# Shaping a Minibinder to the Surface of a Cupin Domain

The surface covered by the binder was a patch of β-strands bordered by loops, where charged side chains lay among aromatic and aliphatic ones. It belonged to a cupin domain-containing protein from Actinomycetota, and the binder was a largely helical protein of 70 residues.

Target sequence: MGYDVVRNEDLSWEERPAHEGQAPRHTASVTDAAKMEESRARMWRYPPHVRGRRHLDPEQEEVFVPIQGTLTMLLGEPPERVDVEPGGVVVVHIGTPMQARNETDEEITFFAFGAPPRHGNAQFLEDVETL

Starting binder sequence: SLYEEYKKMSKEELKALLEEYAKSKDPDLAEGAKNALEAIAKGEPPKGDPLAMTPAQEQALTLYEVYKKQ

Modelled complex:
């Protein structure tokens, strides 16, 4: 029994490389800050026109919640673009290719969550340049 | 940037660097490099954990991505 509250100031932000020619992304582990055991989670900040790594997971369902700005997701095969404003939620079921992107001129922030926590079996797929 | 440094290397040099990373005392770098080398050997996507990937694991994956583009 217990709980943890993670406030914005409790997050430890780290830089992560982006694709060639793009500014680096920033991320903070909610998993570590809240000592999560049954799931994993991160906060992400994407500078304008930055994209994450395309991947799929055969075991972990992933959830994306935009907090500030419009999150673009490329989903499925062939990839389909969806744009989701704050207040919306993207649920990516197992085995579905996914890629998070910022297609806007402003920084975006989103929460990424996944369960179950154990694996290492996500597959990093080749990038999709443009739709 | 790390991407720019790797782009200056040949495909052979990039693979040799992955092999060096696989022997690293940093367990995250070694794991990332082993996953990349397995992906190269099998012709399959490299494995990983996007929600828990460390900077060292990202370093290895970035090297793999440059290797594949060469």

In the starting complex, a binder loop running from Pro45 to Met53 lay across the target's strands and formed backbone hydrogen bonds with its Asn121, Ala122 and Phe124. Helix 4 of the binder faced the target's Arg16, Arg25 and Arg53, while helix 1 approached its Glu20.

All structures and effects described here are predictions from a structural model, plausible but untested by experiment. Each mutant was compared with the reference, meaning the best design up to that point.

## 1. Q70K

Applied to the starting binder, Q70K was predicted to be neutral for binding. Position 70 was the binder's C-terminus, and neither glutamine nor lysine made steady contact with the target. Elsewhere, the binder's Asp49 gained a hydrogen bond to the target's His119, with no evident benefit. The starting design remained the reference.

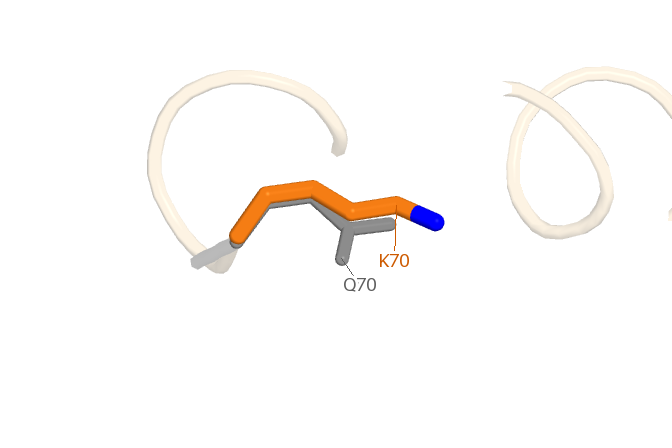
Q70K, with no target residue near enough to draw; in close-ups the old side chain is gray, the new one orange and target residues blue. Throughout, dashed lines are the polar contacts of just the one model drawn; some don't hold up in repeat predictions, and the text doesn't count them.

## 2. A52Y

The change A52Y left the predicted affinity about where it was. Ala52, in the binder's loop, had rested against the target's Arg40. Tyrosine kept that contact, reached the target's Thr31 and hydrogen-bonded to its Asp32. The binder's Leu51 also came against the target's Glu62, and its Lys69 paired with the target's Glu20.

There was apparently room for a large ring, but the added contacts brought no net gain, perhaps because polar groups must give up bound water to form them. Alanine was retained.

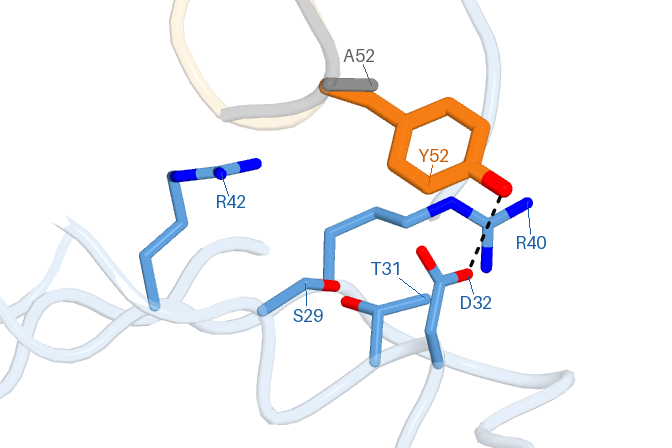
A52Y beside the target's Thr31, Asp32, Arg40 and Arg42.

## 3. E58D

The complex formed by the binder bearing E58D was likely tighter than that of the reference. Glu58, in helix 4, had packed against the target's Arg16 and Pro17 and formed salt bridges with its Arg25 and Arg53. Aspartate preserved the packing and the Arg53 bridge but exchanged Arg25 for Arg16. Nearby, the binder's Pro55 shifted from the target's Arg16 to its Glu14.

Aspartate carries the same charge on a side chain shorter by one methylene group. It may have fitted better among these arginines, with less flexibility to lose on binding. This mutant became the reference.

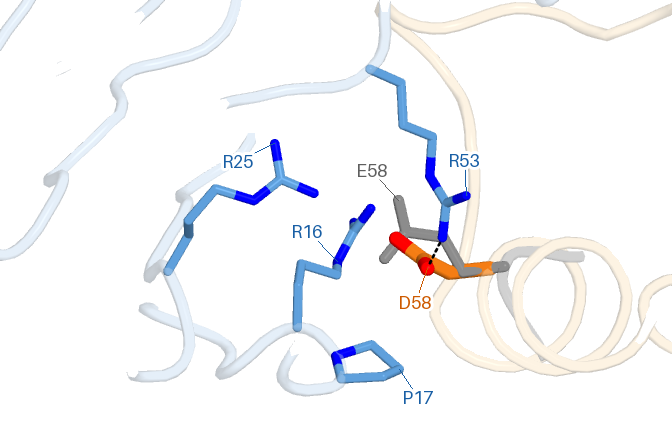
E58D among the target's Arg16, Pro17, Arg25 and Arg53.

## 4. L51Q

Given L51Q, the binder was expected to bind the target less well. Leu51 had extended from the loop onto the target's strands, touching Arg40, Arg42, Ala112 and Phe113. Glutamine kept the arginine contacts and the backbone hydrogen bond to Arg42, and added a hydrogen bond to Arg40, but it no longer touched Ala112 or Phe113. The binder's Asp58 and Pro55 also lost their respective contacts with the target's Arg16 and Glu14.

A new hydrogen bond seemed to be poor compensation for the loss of nonpolar packing, and leucine stayed.

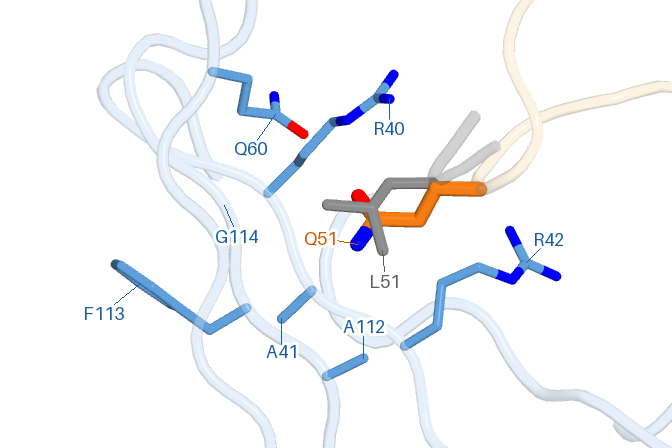
L51Q with the target's Arg40, Arg42, Ala112 and Phe113.

## 5. P50D

When P50D was introduced into the reference, predicted binding improved. Pro50, in the binder's loop, had lain against the target's His55, Ala122 and Phe124. Aspartate kept His55 and Phe124, gave up Ala122 and placed its negative charge near the target's Glu62, an arrangement that would ordinarily be unfavorable.

The gains appeared elsewhere: the binder's Pro46 packed against the target's Phe124, Asp58 recovered its salt bridge to Arg25, and Glu65 hydrogen-bonded to His19. The local contacts did not explain the result, although a small, polar residue may have let the loop settle differently. The E58D/P50D mutant became the reference.

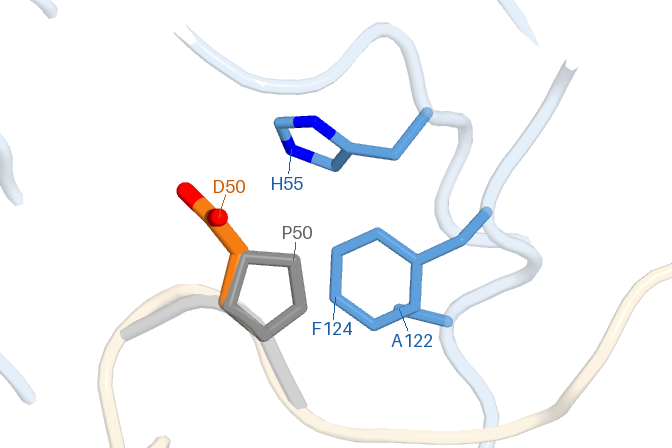
P50D next to the target's His55, Ala122 and Phe124.

## 6. A22S

In this binder, A22S was predicted to be highly detrimental to binding. Position 22 lay in helix 2 and had no steady contact with the target as either alanine or serine. Even so, the binder's Glu65 lost its hydrogen bond to the target's His19, and its Lys68 lost a salt bridge to the target's Glu126.

Serine favors helices less than alanine does and may have disturbed the binder's own packing here, but the contacts gave no direct explanation. The change was discarded.

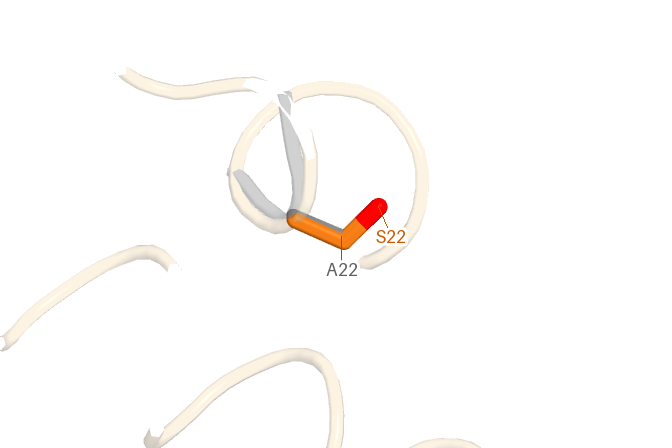
A22S, with the previous binder superimposed on the mutant's pose and no target residue close enough to show.

## 7. D50L

The change D50L lowered the predicted affinity. Leucine removed the like-charge approach to the target's Glu62, kept the contacts with its His55 and Phe124, and added one with its Arg53. The binder's Leu51 also gained packing against the target's Arg42. However, the Pro46–Phe124 and Glu65–His19 contacts between binder and target, which had appeared with Asp50, were lost.

Aspartate had now outperformed both proline and leucine, suggesting that the seating of the loop mattered more than hydrophobic contact at this position. Asp50 was kept.

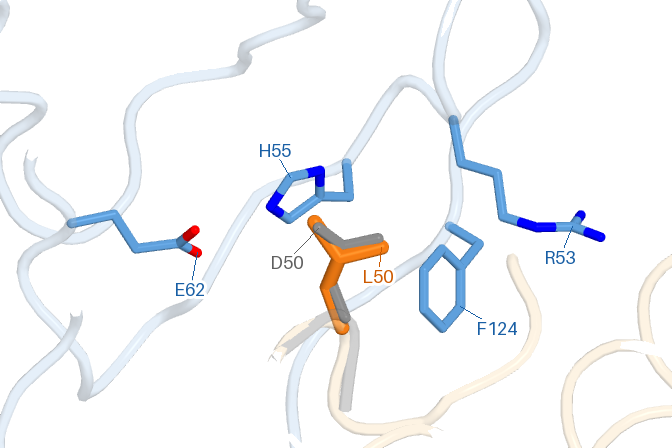
D50L with the target's Arg53, His55, Glu62 and Phe124.

## 8. K7R

The complex with the K7R mutant was likely much looser than that of the reference. Lys7, in helix 1, had formed a salt bridge with the target's Glu20. With arginine, the binder could not be placed reliably on the target, so its new contacts were unknown.

Since the charge was conserved, the broader guanidinium group may have been the difficulty, though this was conjecture. Lysine remained.

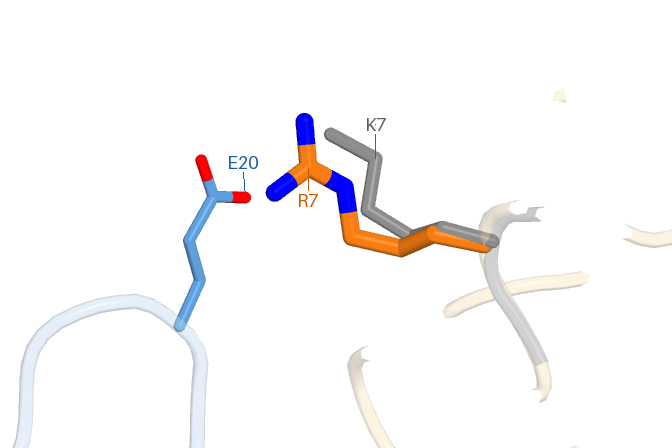
K7R overlaid on the reference pose, near the target's Glu20.

## 9. Y3F

With Y3F, the binder was expected to bind far more weakly. Tyr3, also in helix 1, had packed against the target's His19 and Glu20. The phenylalanine mutant yielded no dependable arrangement of the complex.

The change removed only a hydroxyl group, which may have suited this polar loop of the target or supported the binder's fold. The known contacts did not account for so large an effect, and tyrosine was retained.

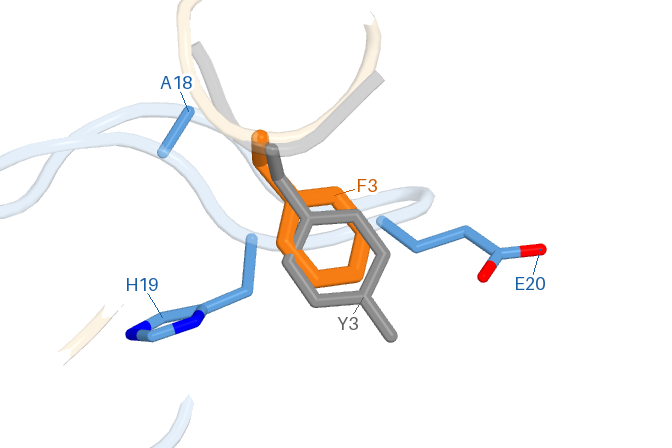
Y3F overlaid on the reference pose, beside the target's Ala18, His19 and Glu20.

## 10. L61K

Introducing L61K into the reference greatly weakened predicted binding. Leu61, in helix 4, had packed against the target's Arg53 and Phe124, and with lysine the binder's position became uncertain.

Leucine can lie against both an aromatic ring and the aliphatic stem of an arginine. Lysine probably spoiled that fit while bringing a positive charge close to Arg53. The reference was unchanged.

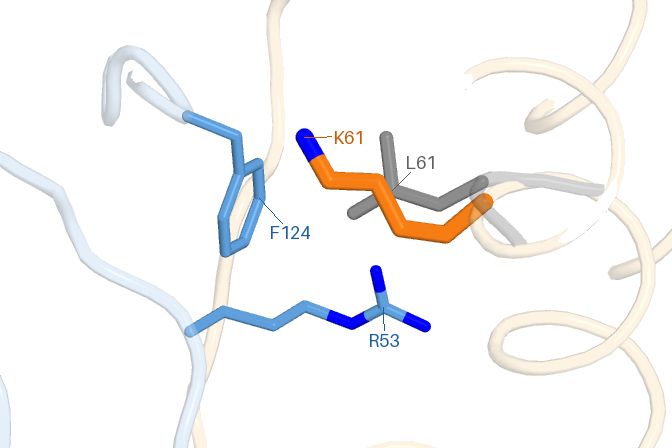
L61K overlaid on the reference pose, with the target's Arg53 and Phe124.

## 11. E4R

Applied to the reference, E4R was predicted to harm binding severely. Glu4, in helix 1, had only grazed the target's Glu20. Reversing its charge might have created a salt bridge, but arginine made no steady contact with the target. Farther away, the binder's Ala52 left the target's Arg40, and its Pro55 left Glu14.

The effect was presumably indirect, as little contact had been at stake at position 4 itself. The change was not kept.

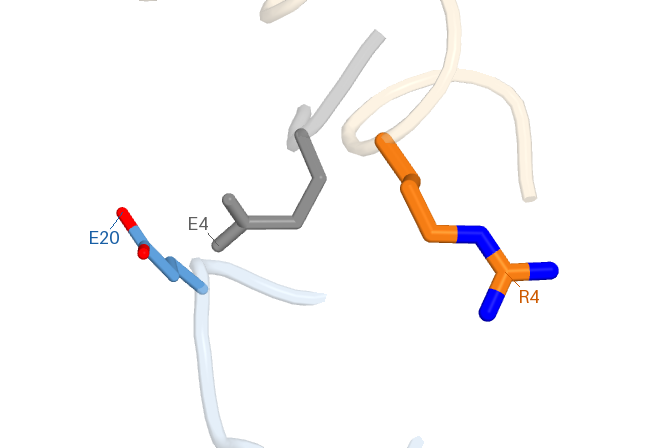
E4R near the target's Glu20.

## 12. D58N

The change D58N sharply reduced the predicted affinity. Asp58 had formed salt bridges with the target's Arg16, Arg25 and Arg53, packed against Arg16 and Pro17, and made a backbone hydrogen bond to Arg53. Asparagine was left with only hydrogen bonding to Arg53. The binder's Pro46, Ala52 and Glu65 also lost contacts with the target's Phe124, Arg40 and His19, respectively.

Asparagine is nearly the same size as aspartate but neutral. Together with E58D, this suggested that the site needed a negative charge, preferably on a short side chain. Asp58 stayed.

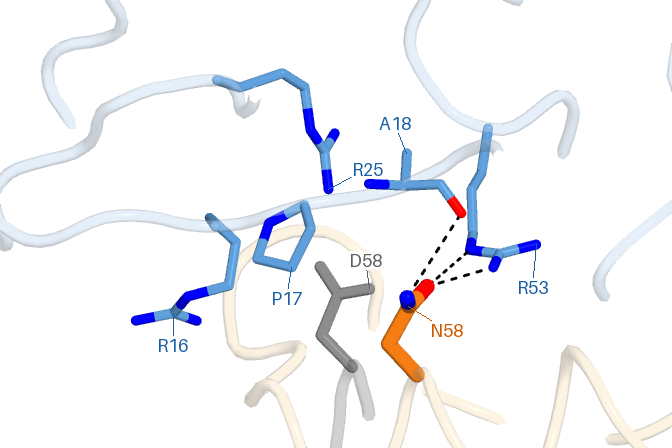
D58N among the target's Arg16, Pro17, Arg25 and Arg53.

## 13. A30S

The complex formed with the A30S mutant was likely tighter than the reference complex. Neither residue at position 30, in helix 3, touched the target steadily. The neighboring Glu31, however, gained a salt bridge to the target's Arg118. The binder's Asp49 also hydrogen-bonded to the backbone of the target's His119, and Leu51 packed against Arg42. In exchange, the binder gave up the Pro46–Phe124 and Ala52–Arg40 packing and the backbone hydrogen bond between Asp58 and Arg53.

Serine may have shifted helix 3 and the loop toward the target's Arg118 and His119, but any such effect was indirect. The E58D/P50D/A30S mutant became the reference.

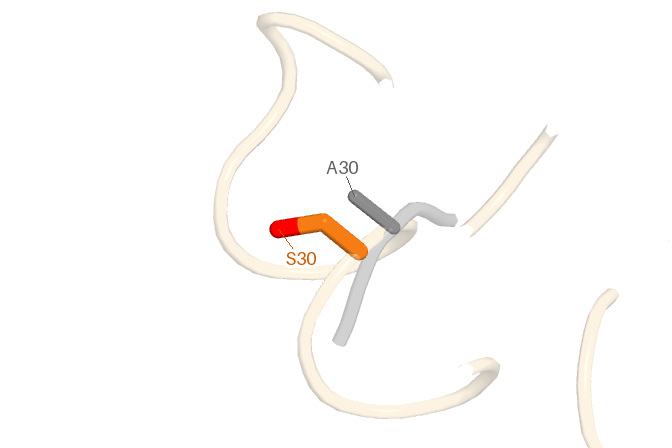
A30S, with no target residue within drawing distance.

## 14. M53H

Given M53H, the binder was expected to bind much less well. Met53, in the loop, had packed against the target's Phe124 while its backbone hydrogen-bonded to the target's Arg16. Histidine preserved the backbone bond but lost the packing. The binder's Pro55 moved from the target's Glu14 to Arg16, and Asp58 regained its backbone bond to Arg53, while Glu65 stopped packing against that arginine.

A flexible, nonpolar methionine probably conformed to Phe124 better than a rigid, polar ring could. Methionine was kept.

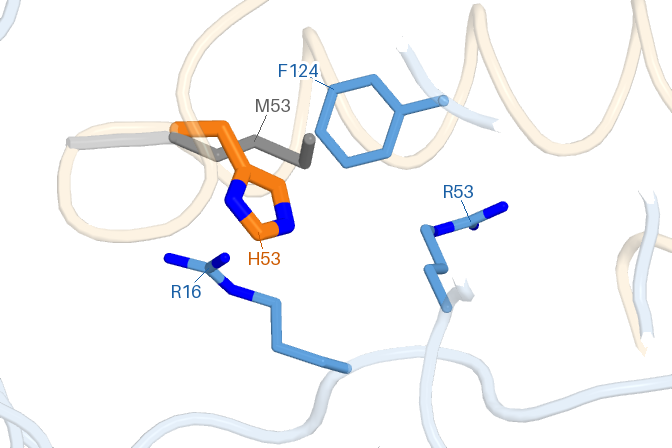
M53H with the target's Arg16, Arg53 and Phe124.

## 15. L61R

When L61R was introduced, predicted binding fell steeply. Leu61 had still been resting against the target's Arg53 and Phe124, and the arginine mutant had no well-defined position on the target.

The agreement with L61K supported the inference that a long, positive side chain was unsuitable beside Arg53, although charge and shape could not be separated. Leucine remained.

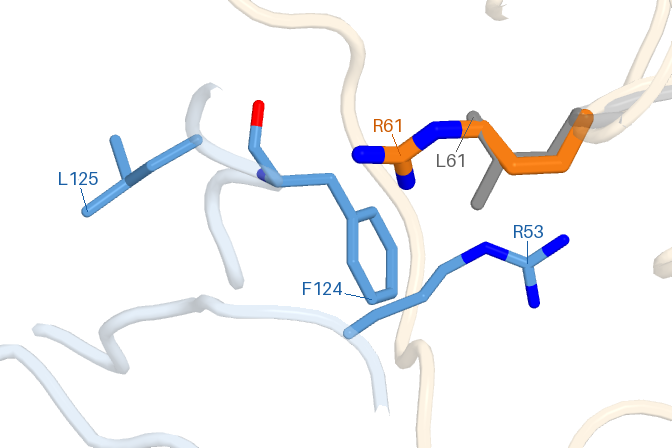
L61R overlaid on the reference pose, near the target's Arg53, Phe124 and Leu125.

## 16. Q70K

Applied to the current reference, Q70K was predicted to have essentially no effect on binding. As in the starting design, neither side chain at the binder's C-terminus engaged the target steadily, which probably explained its indifference. Glutamine was retained.

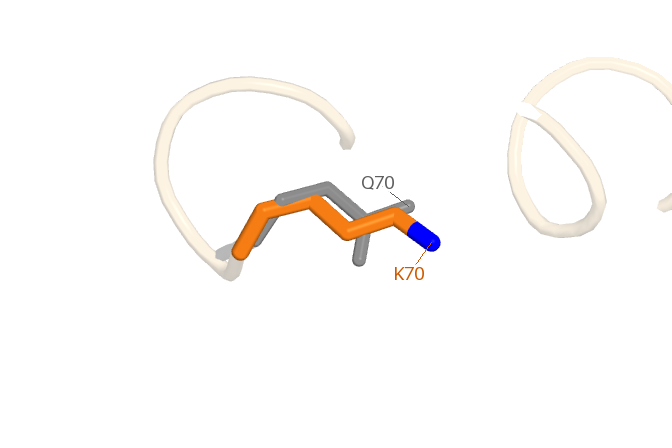
Q70K, with no target residue near enough to appear.

## What the target favored

The best design was E58D/P50D/A30S. It had a confidently modelled interface and was predicted to bind far better than the starting binder.

Final binder sequence: SLYEEYKKMSKEELKALLEEYAKSKDPDLSEGAKNALEAIAKGEPPKGDDLAMTPAQDQALTLYEVYKKQ

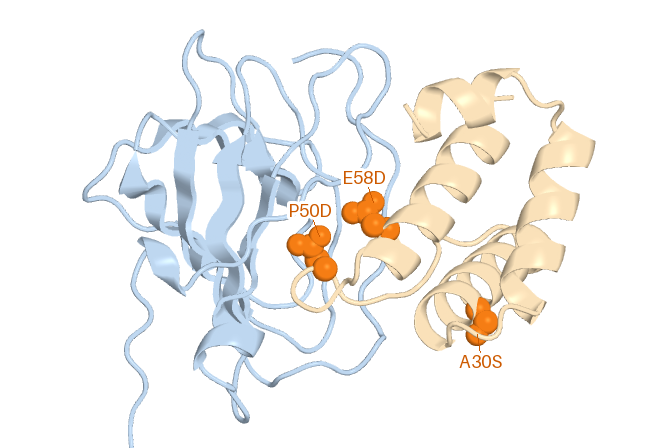
The final complex, with the target in pale blue, the binder in pale orange and the side chains that differ from the start as orange spheres.

The predictions favored a short acidic side chain at binder position 58, facing the target's Arg16 and Arg53, with the binder's Thr62 and Glu65 also engaging Arg53. They favored nonpolar side chains at Leu51, against the target's Ala112 and Phe113, and at Met53 and Leu61, against its Phe124. The backbone of the binder's Pro46 and Gly48 fastened the loop to the target's Asn121, Ala122 and Phe124. Aspartate was preferred at binder position 50 and serine at 30, both probably for indirect reasons.

Among the changes to avoid were neutralizing Asp58, making Leu51 or Met53 polar, and placing a positive charge at 61. The predictions also favored leaving the binder's Tyr3, Glu4, Lys7 and Ala22 alone, despite their modest or absent contacts. Positions 52 and 70 tolerated the changes tried, but neither a larger contact surface at 52 nor an added charge at 70 improved predicted binding.